# Reading a nanobody interface on a DUF982 protein

The starting design is a nanobody (VHH) that sits against a mostly helical face of its target, a DUF982 domain-containing protein from Neorhizobium. All structures and outcomes described here are computed predictions, and none comes from an experiment.

Target sequence: MFDPKRWRRPVVYEDENGLRRKVSSTEQASDILTSSWPVNSGEEFLRAHAIFLEVMSGSRPVAEARAAFLRAAEEADLDISGN

Starting design: QVQLQESGGGLVQAGGSLRLSCAASEHTDRILIMGWFRQAPGKEREFVAAILLSLDSTYYADSVKGRFTISRDNAKRTQYLQMSSLKPEDTAVYYCAAGPGLSIFRKGDKKAYWGQGTQVTVSS

Co-folded model of the target and the binder:
């Protein structure tokens, strides 16, 4: 059974177009970073991908993926207030 | 369209070594992660190893850590899985995968590329 590595607390943020988005899993976070992210580079962007892989492989706690996503969003100047 | 071709599978005795290769038909900047999965009869596909191309960093399932090494040769558009200290439990069809992110972990994801698989059989 495939495990998307769900987060206990979703992230809710405003994307670059002002739309509210909700992210509930590590797999979903990876999809967002690869398909609908305002940048395709940056230190936290790359670290997030690395951390997602470590979470999927079982070598990191799932909560670290949520934290990595937030740092990547902050780096991209997205509004993450309230998380 | 990127196509992945595996090679190097076969029959090997326990304790032996084998190197799998996976060649991509063309370059694309849409591939961020390359990796290997395996599936034994009657079991679910499981993650084996991956390499994050931008950082050249490698990741392994616990069951293969220390025995398998993933690497790549960018000039040849080829990734490798060096398997050592093989056990009968490693017997499976091995698939190489490539994609823009964790899409390689979802069976049938259209954003991921998959090879046809190569059989590895480890006899006792």
């Amino acid at each position: 059974m495939f495990d998307p590595k769900r987060w206990r607390r979703p992230v809710v943020y405003e994307d670059e177009n002002g739309l509210r988005r909700k992210v509930s899993s590590t797999e979903q976070a990876s999809d967002i970073l690869t398909s609908s992210w305002p940048v395709n580079s940056g230190e936290e962007f790359l670290r997030a991908h690395a951390i997602f892989l470590e979470v999927m492989s079982g070598s990191r706690p799932v909560a670290e993926a949520r934290a990595a996503f937030l740092r990547a969003a902050e780096e991209a100047d997205l509004d993450i207030s309230g998380n | 369209q990127v196509q992945l071709q595996e090679s190097g599978g076969g029959l090997v005795q326990a304790g032996g070594s084998l190197r799998l290769s996976c060649a991509a038909s063309e370059h694309t900047d849409r591939i961020l992660i390359m990796g290997w999965f395996r599936q034994a009869p009657g079991k679910e596909r499981e993650f084996v190893a991956a390499i994050l191309l931008s950082l050249d960093s490698t990741y392994y399932a616990d069951s293969v850590k220390g025995r398998f090494t993933i690497s790549r040769d960018n000039a040849k558009r080829t990734q490798y899985l060096q398997m050592s200290s093989l056990k009968p439990e490693d017997t499976a069809v091995y698939y190489c995968a490539a994609g823009p992110g964790l899409s390689i972990f979802r069976k049938g994801d259209k954003k991921a590329y998959w090879g046809q698989g190569t059989q590895v059989t480890v006899s006792s």

Residues are numbered sequentially along each chain, not by an antibody scheme. The binder's CDR1 and CDR2 loops cover target Leu46, His49, Ala50, Leu53 and Glu54. In CDR3, binder Leu102 and Phe105 meet target Leu53 and Met56, while binder Arg106 and Lys111 form salt bridges with an acidic patch, target Glu27 and Asp31. From the framework, binder Glu44 hydrogen-bonds to the backbone of target Met1, and binder Phe47 rests on target Ser57.

Each candidate is made from the baseline, the best design so far, and compared with it. All changes are to the binder.

## 1. Leu52→Gln and Pro100→Ser

Binder Leu52 lies against target His49 and Ala50, and binder Pro100 against target Thr34. What happens when both become polar?

The predicted loss is large, and the baseline stands. No reliable binding pose emerges. Lost nonpolar packing or a more flexible CDR3 could be responsible, but the effects cannot be separated.

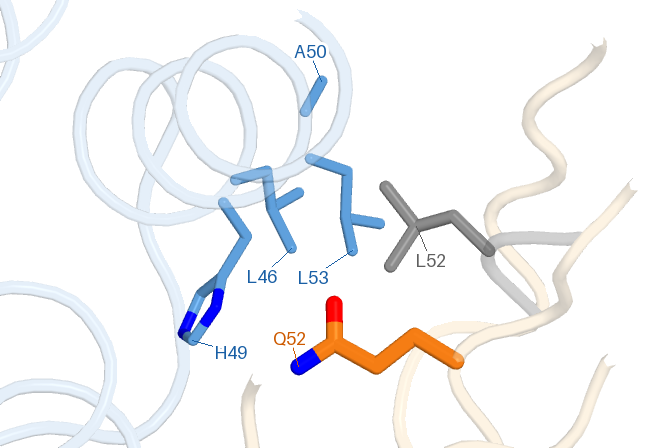
Leu52→Gln is shown near target Leu46, His49, Ala50 and Leu53, with the old side chain gray, the new one orange and target residues blue. The close-ups each come from a single predicted structure, whose polar contacts are dashed; the discussion ignores those that don't recur across predictions.

## 2. Pro100→Leu and Gly101→His

Binder Pro100 touches target Thr34, and binder Gly101 grazes target Ser30 and Thr34. How do larger side chains fare here?

They are expected to reduce affinity sharply and are dropped. The model cannot place this binder confidently, perhaps because the added bulk crowds the target helix or reshapes the loop.

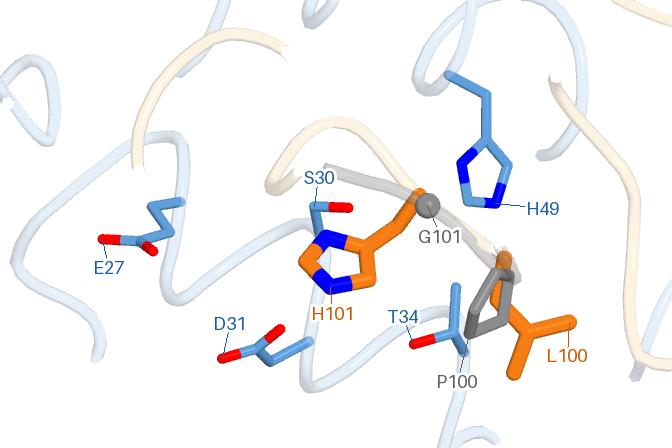
Pro100→Leu and Gly101→His are laid onto the earlier design's pose, near target Ser30, Asp31, Thr34 and His49.

## 3. Ile33→Val

Binder Ile33, in CDR1, contacts target Leu53. What does trimming it by one carbon do?

The change is expected to enhance affinity and joins the baseline. Valine still meets target Leu53, so the contacts do not explain the gain. The smaller side chain may simply fit more easily.

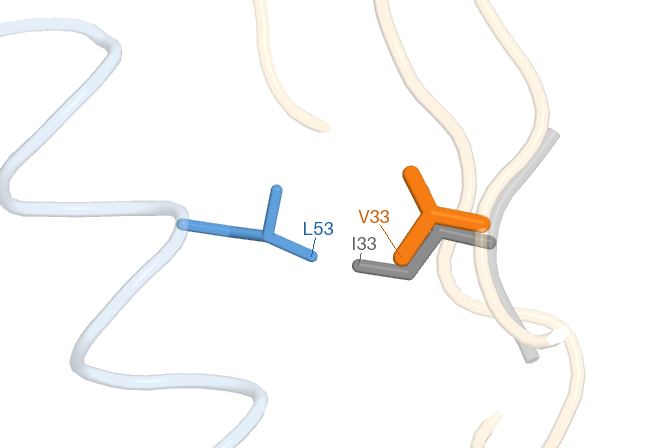
Ile33→Val is shown beside target Leu53.

## 4. Leu55→Ser and Arg106→Ser

Binder Leu55 leans on target Leu46, and binder Arg106 forms a salt bridge with target Glu27. What if both become serine?

This candidate is expected to be a much weaker binder and is discarded. Its pose is uncertain. Serine offers neither leucine's hydrophobic surface nor arginine's charge, so either change could matter.

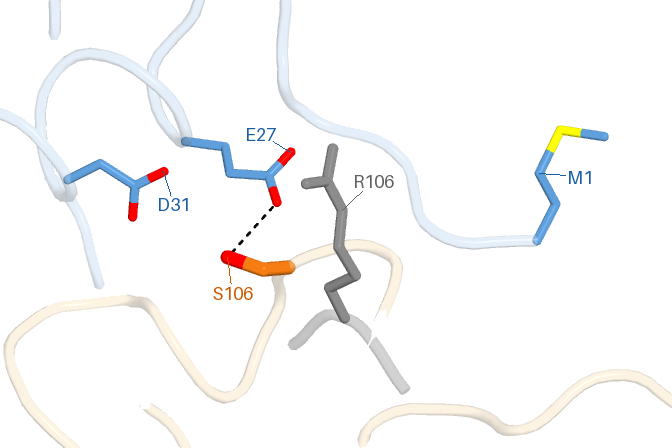
Arg106→Ser is shown with target Met1, Glu27 and Asp31.

## 5. Leu32→Gly and Tyr59→Lys

Binder Leu32 only brushes target Thr34 and His49, whereas binder Tyr59 lies across target Ala50, Leu53 and Glu54. How do glycine and lysine compare?

They bring a large predicted loss, and neither is kept. There is no dependable pose to inspect. Lysine could in principle pair with target Glu54, but it lacks the ring's flat surface, and glycine may loosen CDR1.

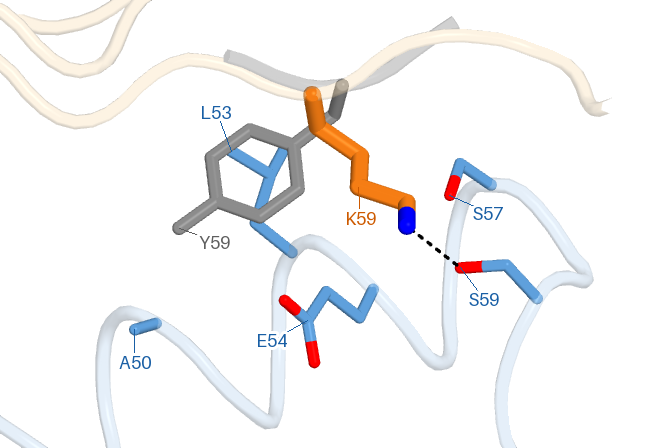
Tyr59→Lys is shown near target Ala50, Leu53, Glu54 and Ser57.

## 6. Ser54→Ala

Binder Ser54, in CDR2, makes glancing contact with target Leu46. What follows from removing its hydroxyl?

The result is a predicted gain, and alanine is carried forward. Its contact with target Leu46 remains marginal. A methyl group may suit that nonpolar neighbor better, though no new contact confirms this.

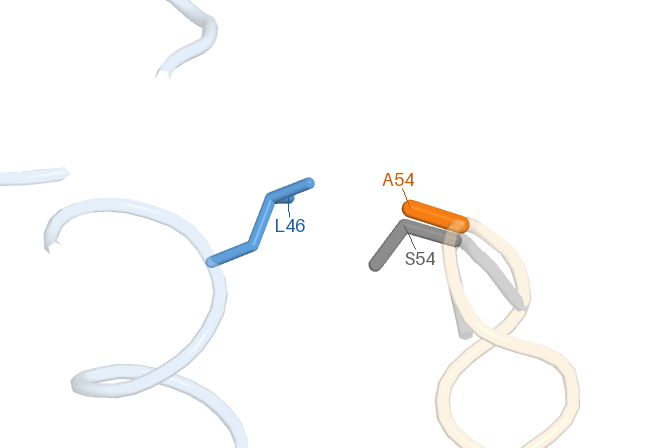
Ser54→Ala is shown beside target Leu46.

## 7. Leu53→Arg

The binder's own Leu53, in CDR2, has no lasting contact with the target. What does a positive charge do here?

Predicted affinity is essentially unchanged, so the baseline keeps leucine. Arginine finds no consistent partner either, which probably explains the tolerance.

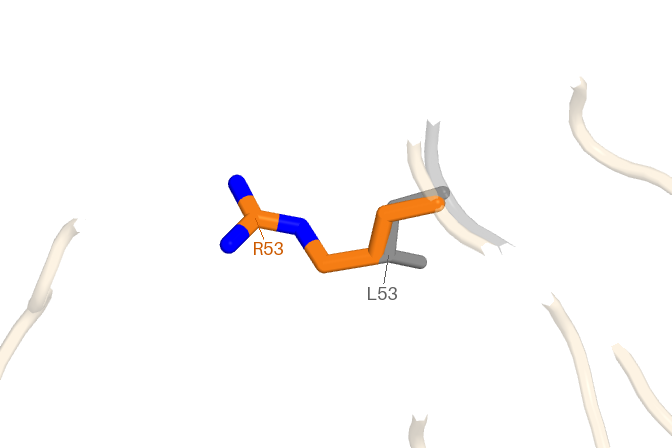
Leu53→Arg is shown with no target residue close enough to draw.

## 8. Leu52→Ile

Binder Leu52 now contacts target His49, Ala50 and Leu53. How does its isomer fare?

Isoleucine is expected to reduce affinity greatly and is not adopted. It keeps target Ala50 and Leu53 but loses His49. Binder Val33, Glu44 and Phe47 also lose their respective contacts with target Leu53, Met1 and Ser57. In exchange, binder Ala54 settles on target Leu46, and binder Tyr59 hydrogen-bonds to target Glu54. Branching closer to the backbone seems to shift how the whole binder sits.

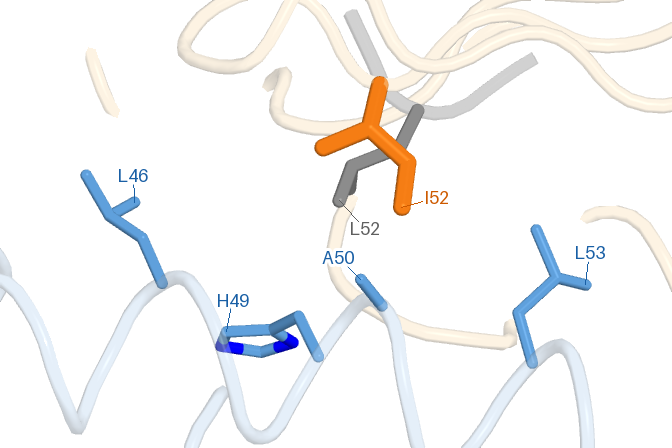
Leu52→Ile is shown with target Leu46, His49, Ala50 and Leu53.

## 9. Leu52→Phe and Lys107→Pro

Binder Leu52 rests on target His49, Ala50 and Leu53, while binder Lys107 has no stable partner on the target. What do phenylalanine and proline bring?

This candidate is expected to be a stronger binder and becomes the baseline. The phenylalanine keeps leucine's contacts and adds target Leu46, and the proline meets target Phe2. Binder Leu32 loses its packing against target His49, as does binder Phe105 against target Phe2. Broader nonpolar coverage plausibly helps, but neither change can be credited alone.

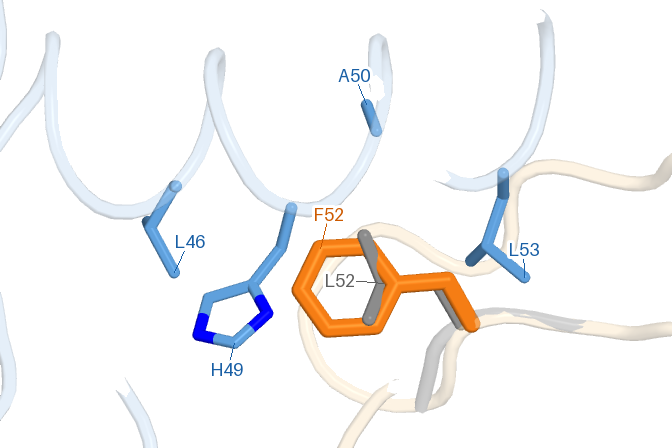
Leu52→Phe is shown with target Leu46, His49, Ala50 and Leu53.

## 10. Gly101→Ser

Binder Gly101 skims target Ser30, Thr34 and His49. What is the effect of a small side chain?

Even serine gives a large predicted loss, so glycine stays. No convincing pose is found. The loop probably needs glycine's small size or its unusual backbone freedom, which would also fit the histidine in candidate 2.

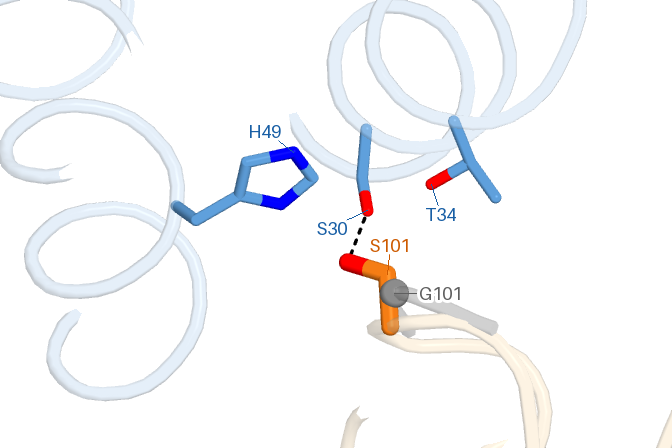
Gly101→Ser is shown near target Ser30, Thr34 and His49.

## 11. Tyr59→Phe and Leu102→Phe

Binder Tyr59 contacts target Leu53 and Glu54. Binder Leu102 nestles among target Thr26, Ser30, Phe52, Leu53 and Met56, with a backbone hydrogen bond to that serine. What if both become phenylalanine?

The pair is expected to reduce affinity steeply and is set aside. The binder's placement is unresolved. A ring may fit poorly in leucine's niche, although the missing tyrosine hydroxyl could also contribute.

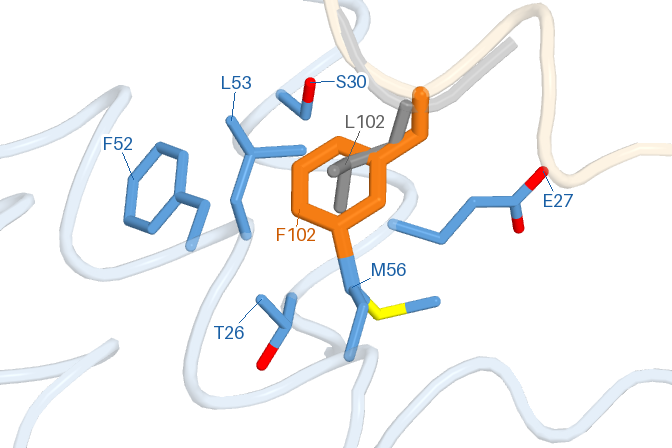
Leu102→Phe is shown among target Thr26, Ser30, Phe52, Leu53 and Met56.

## 12. Gly101→His and Leu102→Tyr

Binder Gly101 passes lightly over target Ser30, Thr34 and His49, while binder Leu102 occupies the niche by target Phe52, Leu53 and Met56. How do two aromatic residues fare?

The predicted loss is large, leaving the baseline as it is. The model offers no trustworthy pose. Crowding is plausible, and candidate 10 suggests that replacing the glycine could be enough.

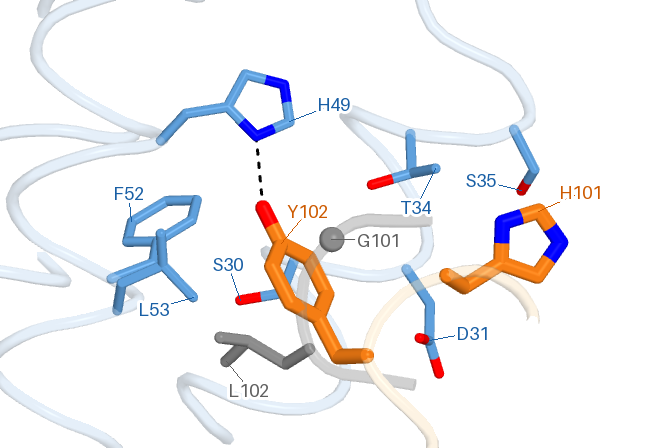
Gly101→His and Leu102→Tyr are shown near target Ser30, Thr34, His49, Phe52 and Leu53.

## 13. Leu102→Asn

Binder Leu102 touches target Thr26, Ser30, Phe52, Leu53 and Met56. What does a polar residue of similar size do?

The candidate is expected to be a far weaker binder, and leucine remains. No pose is well defined. This isolated change suggests that the niche needs hydrophobic character, since an amide is costly to bury without hydrogen-bond partners.

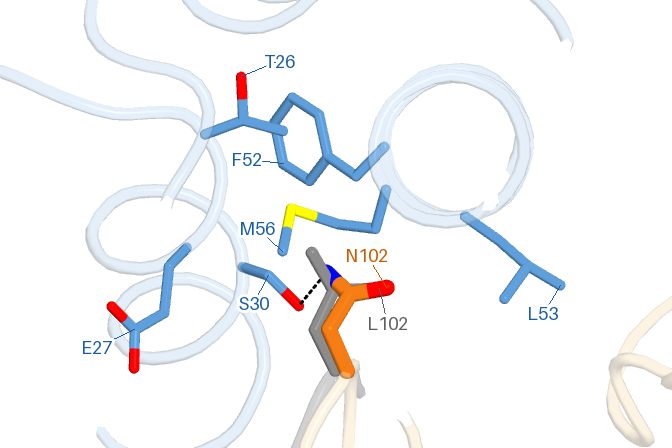
Leu102→Asn is shown among target Thr26, Ser30, Phe52, Leu53 and Met56.

## 14. Phe52→Asn

Binder Phe52 spans target Leu46, His49, Ala50 and Leu53. What happens when an amide replaces the ring?

A large predicted loss follows, and the ring is retained. The binding arrangement is uncertain. Asparagine is probably too short and polar for this largely nonpolar strip, in keeping with the glutamine in candidate 1.

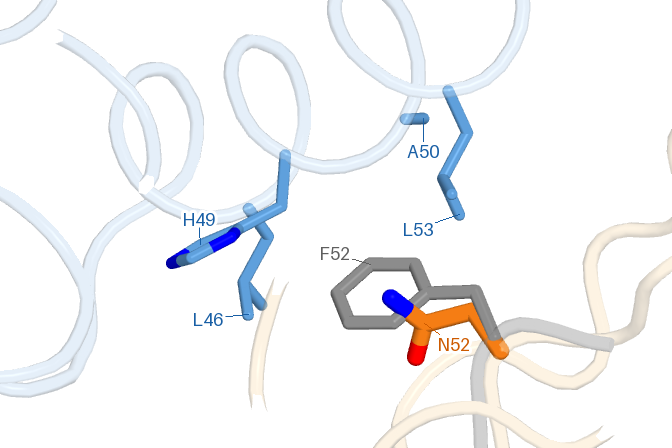
Phe52→Asn is shown with target Leu46, His49, Ala50 and Leu53.

## 15. Phe105→Tyr

Binder Phe105 sits against target Leu53 and Met56. What does adding a hydroxyl do?

It is expected to reduce affinity and is not kept. Tyrosine touches the same residues, so the contacts leave the loss unexplained. The hydroxyl may be poorly solvated in these nonpolar surroundings.

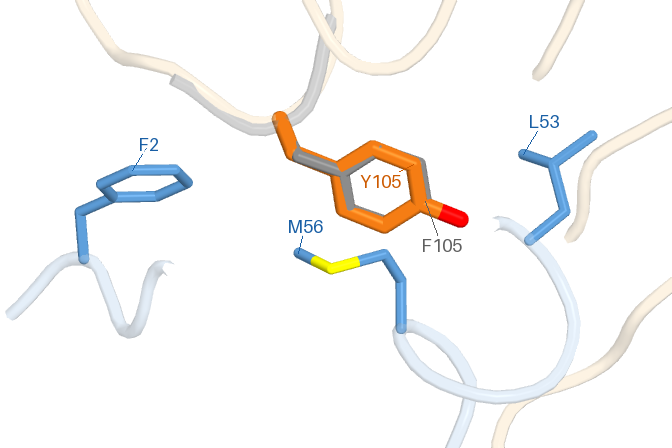
Phe105→Tyr is shown with target Phe2, Leu53 and Met56.

## 16. Val33→Phe and Tyr59→Val

Binder Val33 touches target Leu53, and binder Tyr59 touches target Leu53 and Glu54. What if the first grows and the second shrinks?

The outcome is a predicted loss, and the baseline holds. Both positions keep their partners, with phenylalanine adding target His49 and valine adding target Ser57. Binder Ala50 gains contact with target Leu53 as binder Phe52 loses it. Binder Pro100 trades packing against target Thr34 for a backbone hydrogen bond, and binder Leu102 leaves target Thr26. The new contacts may not repay the disturbance to existing ones.

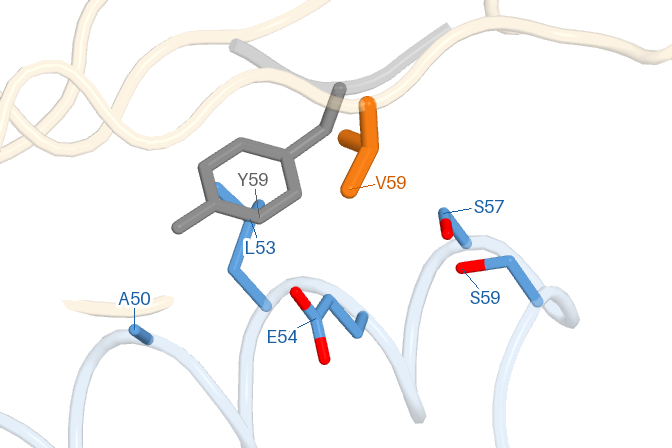
Tyr59→Val is shown near target Ala50, Leu53, Glu54 and Ser57.

## 17. Leu102→His and Asp109→Ser

Binder Leu102 sits among target Thr26, Ser30, Phe52, Leu53 and Met56, while binder Asp109 lies near the like charges of target Glu27 and Asp31. How do histidine and serine compare?

Together they are expected to reduce affinity greatly, and neither is adopted. Histidine keeps most of leucine's contacts, exchanges target Thr26 for His49, and adds hydrogen bonds to target Ser30 and the backbone of target His49 and Leu53. The serine has no persistent target contact. Binder Phe105 gains target Ser57, but binder Phe52 loses target Leu53. Burying a polar ring may cost more than the new bonds and any relief of repulsion return.

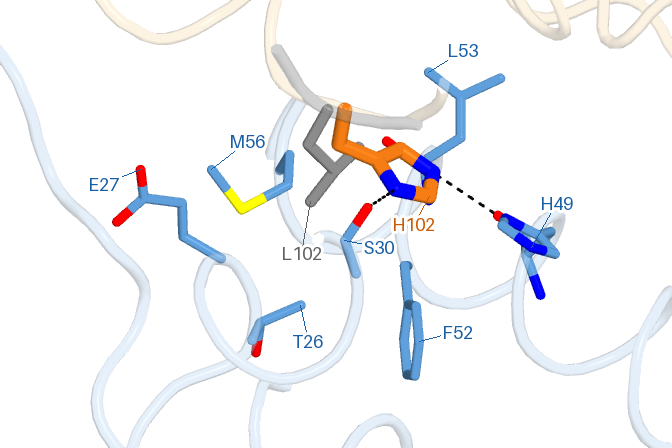
Leu102→His is shown among target Thr26, Ser30, His49, Phe52, Leu53 and Met56.

## The resulting design

The best design overall is candidate 9, which carries Ile33→Val, Leu52→Phe, Ser54→Ala and Lys107→Pro. It is expected to be a much stronger binder than the start, and its interface is modelled with confidence.

Final design: QVQLQESGGGLVQAGGSLRLSCAASEHTDRILVMGWFRQAPGKEREFVAAIFLALDSTYYADSVKGRFTISRDNAKRTQYLQMSSLKPEDTAVYYCAAGPGLSIFRPGDKKAYWGQGTQVTVSS

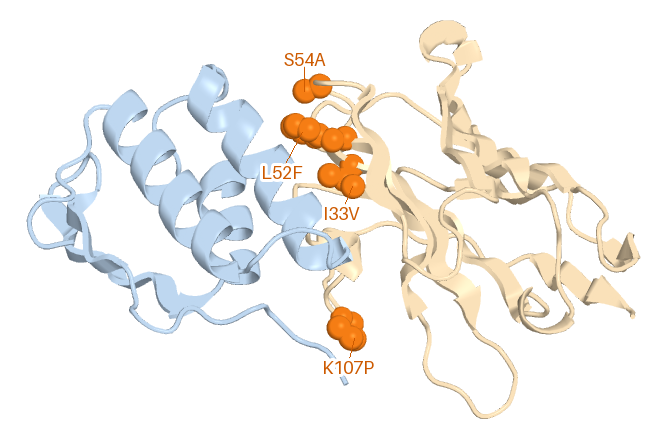
The whole final complex is shown with the target pale blue, the binder pale orange and the side chains that differ from the start as orange spheres.

## What this target wants from a binder

The predictions favor well-fitted nonpolar packing around target Leu53. On the binder, that means leucine at 102, phenylalanine at 105, valine at 33 and glycine at 101. Position 52 does best with phenylalanine, tested only alongside proline at 107, and alanine is preferred to serine at 54.

Binder Leu55, Tyr59 and Pro100 extend the packing, and binder Arg106 pairs with target Glu27. Keeping them is consistent with the predictions, though none is changed in isolation. Binder Asp109 remains near the target's acidic patch, and the value of removing that charge alone is unknown.

The predictions disfavor polar or aromatic replacements at binder position 102, amides or isoleucine at 52, a side chain at 101 and a hydroxyl on the ring at 105.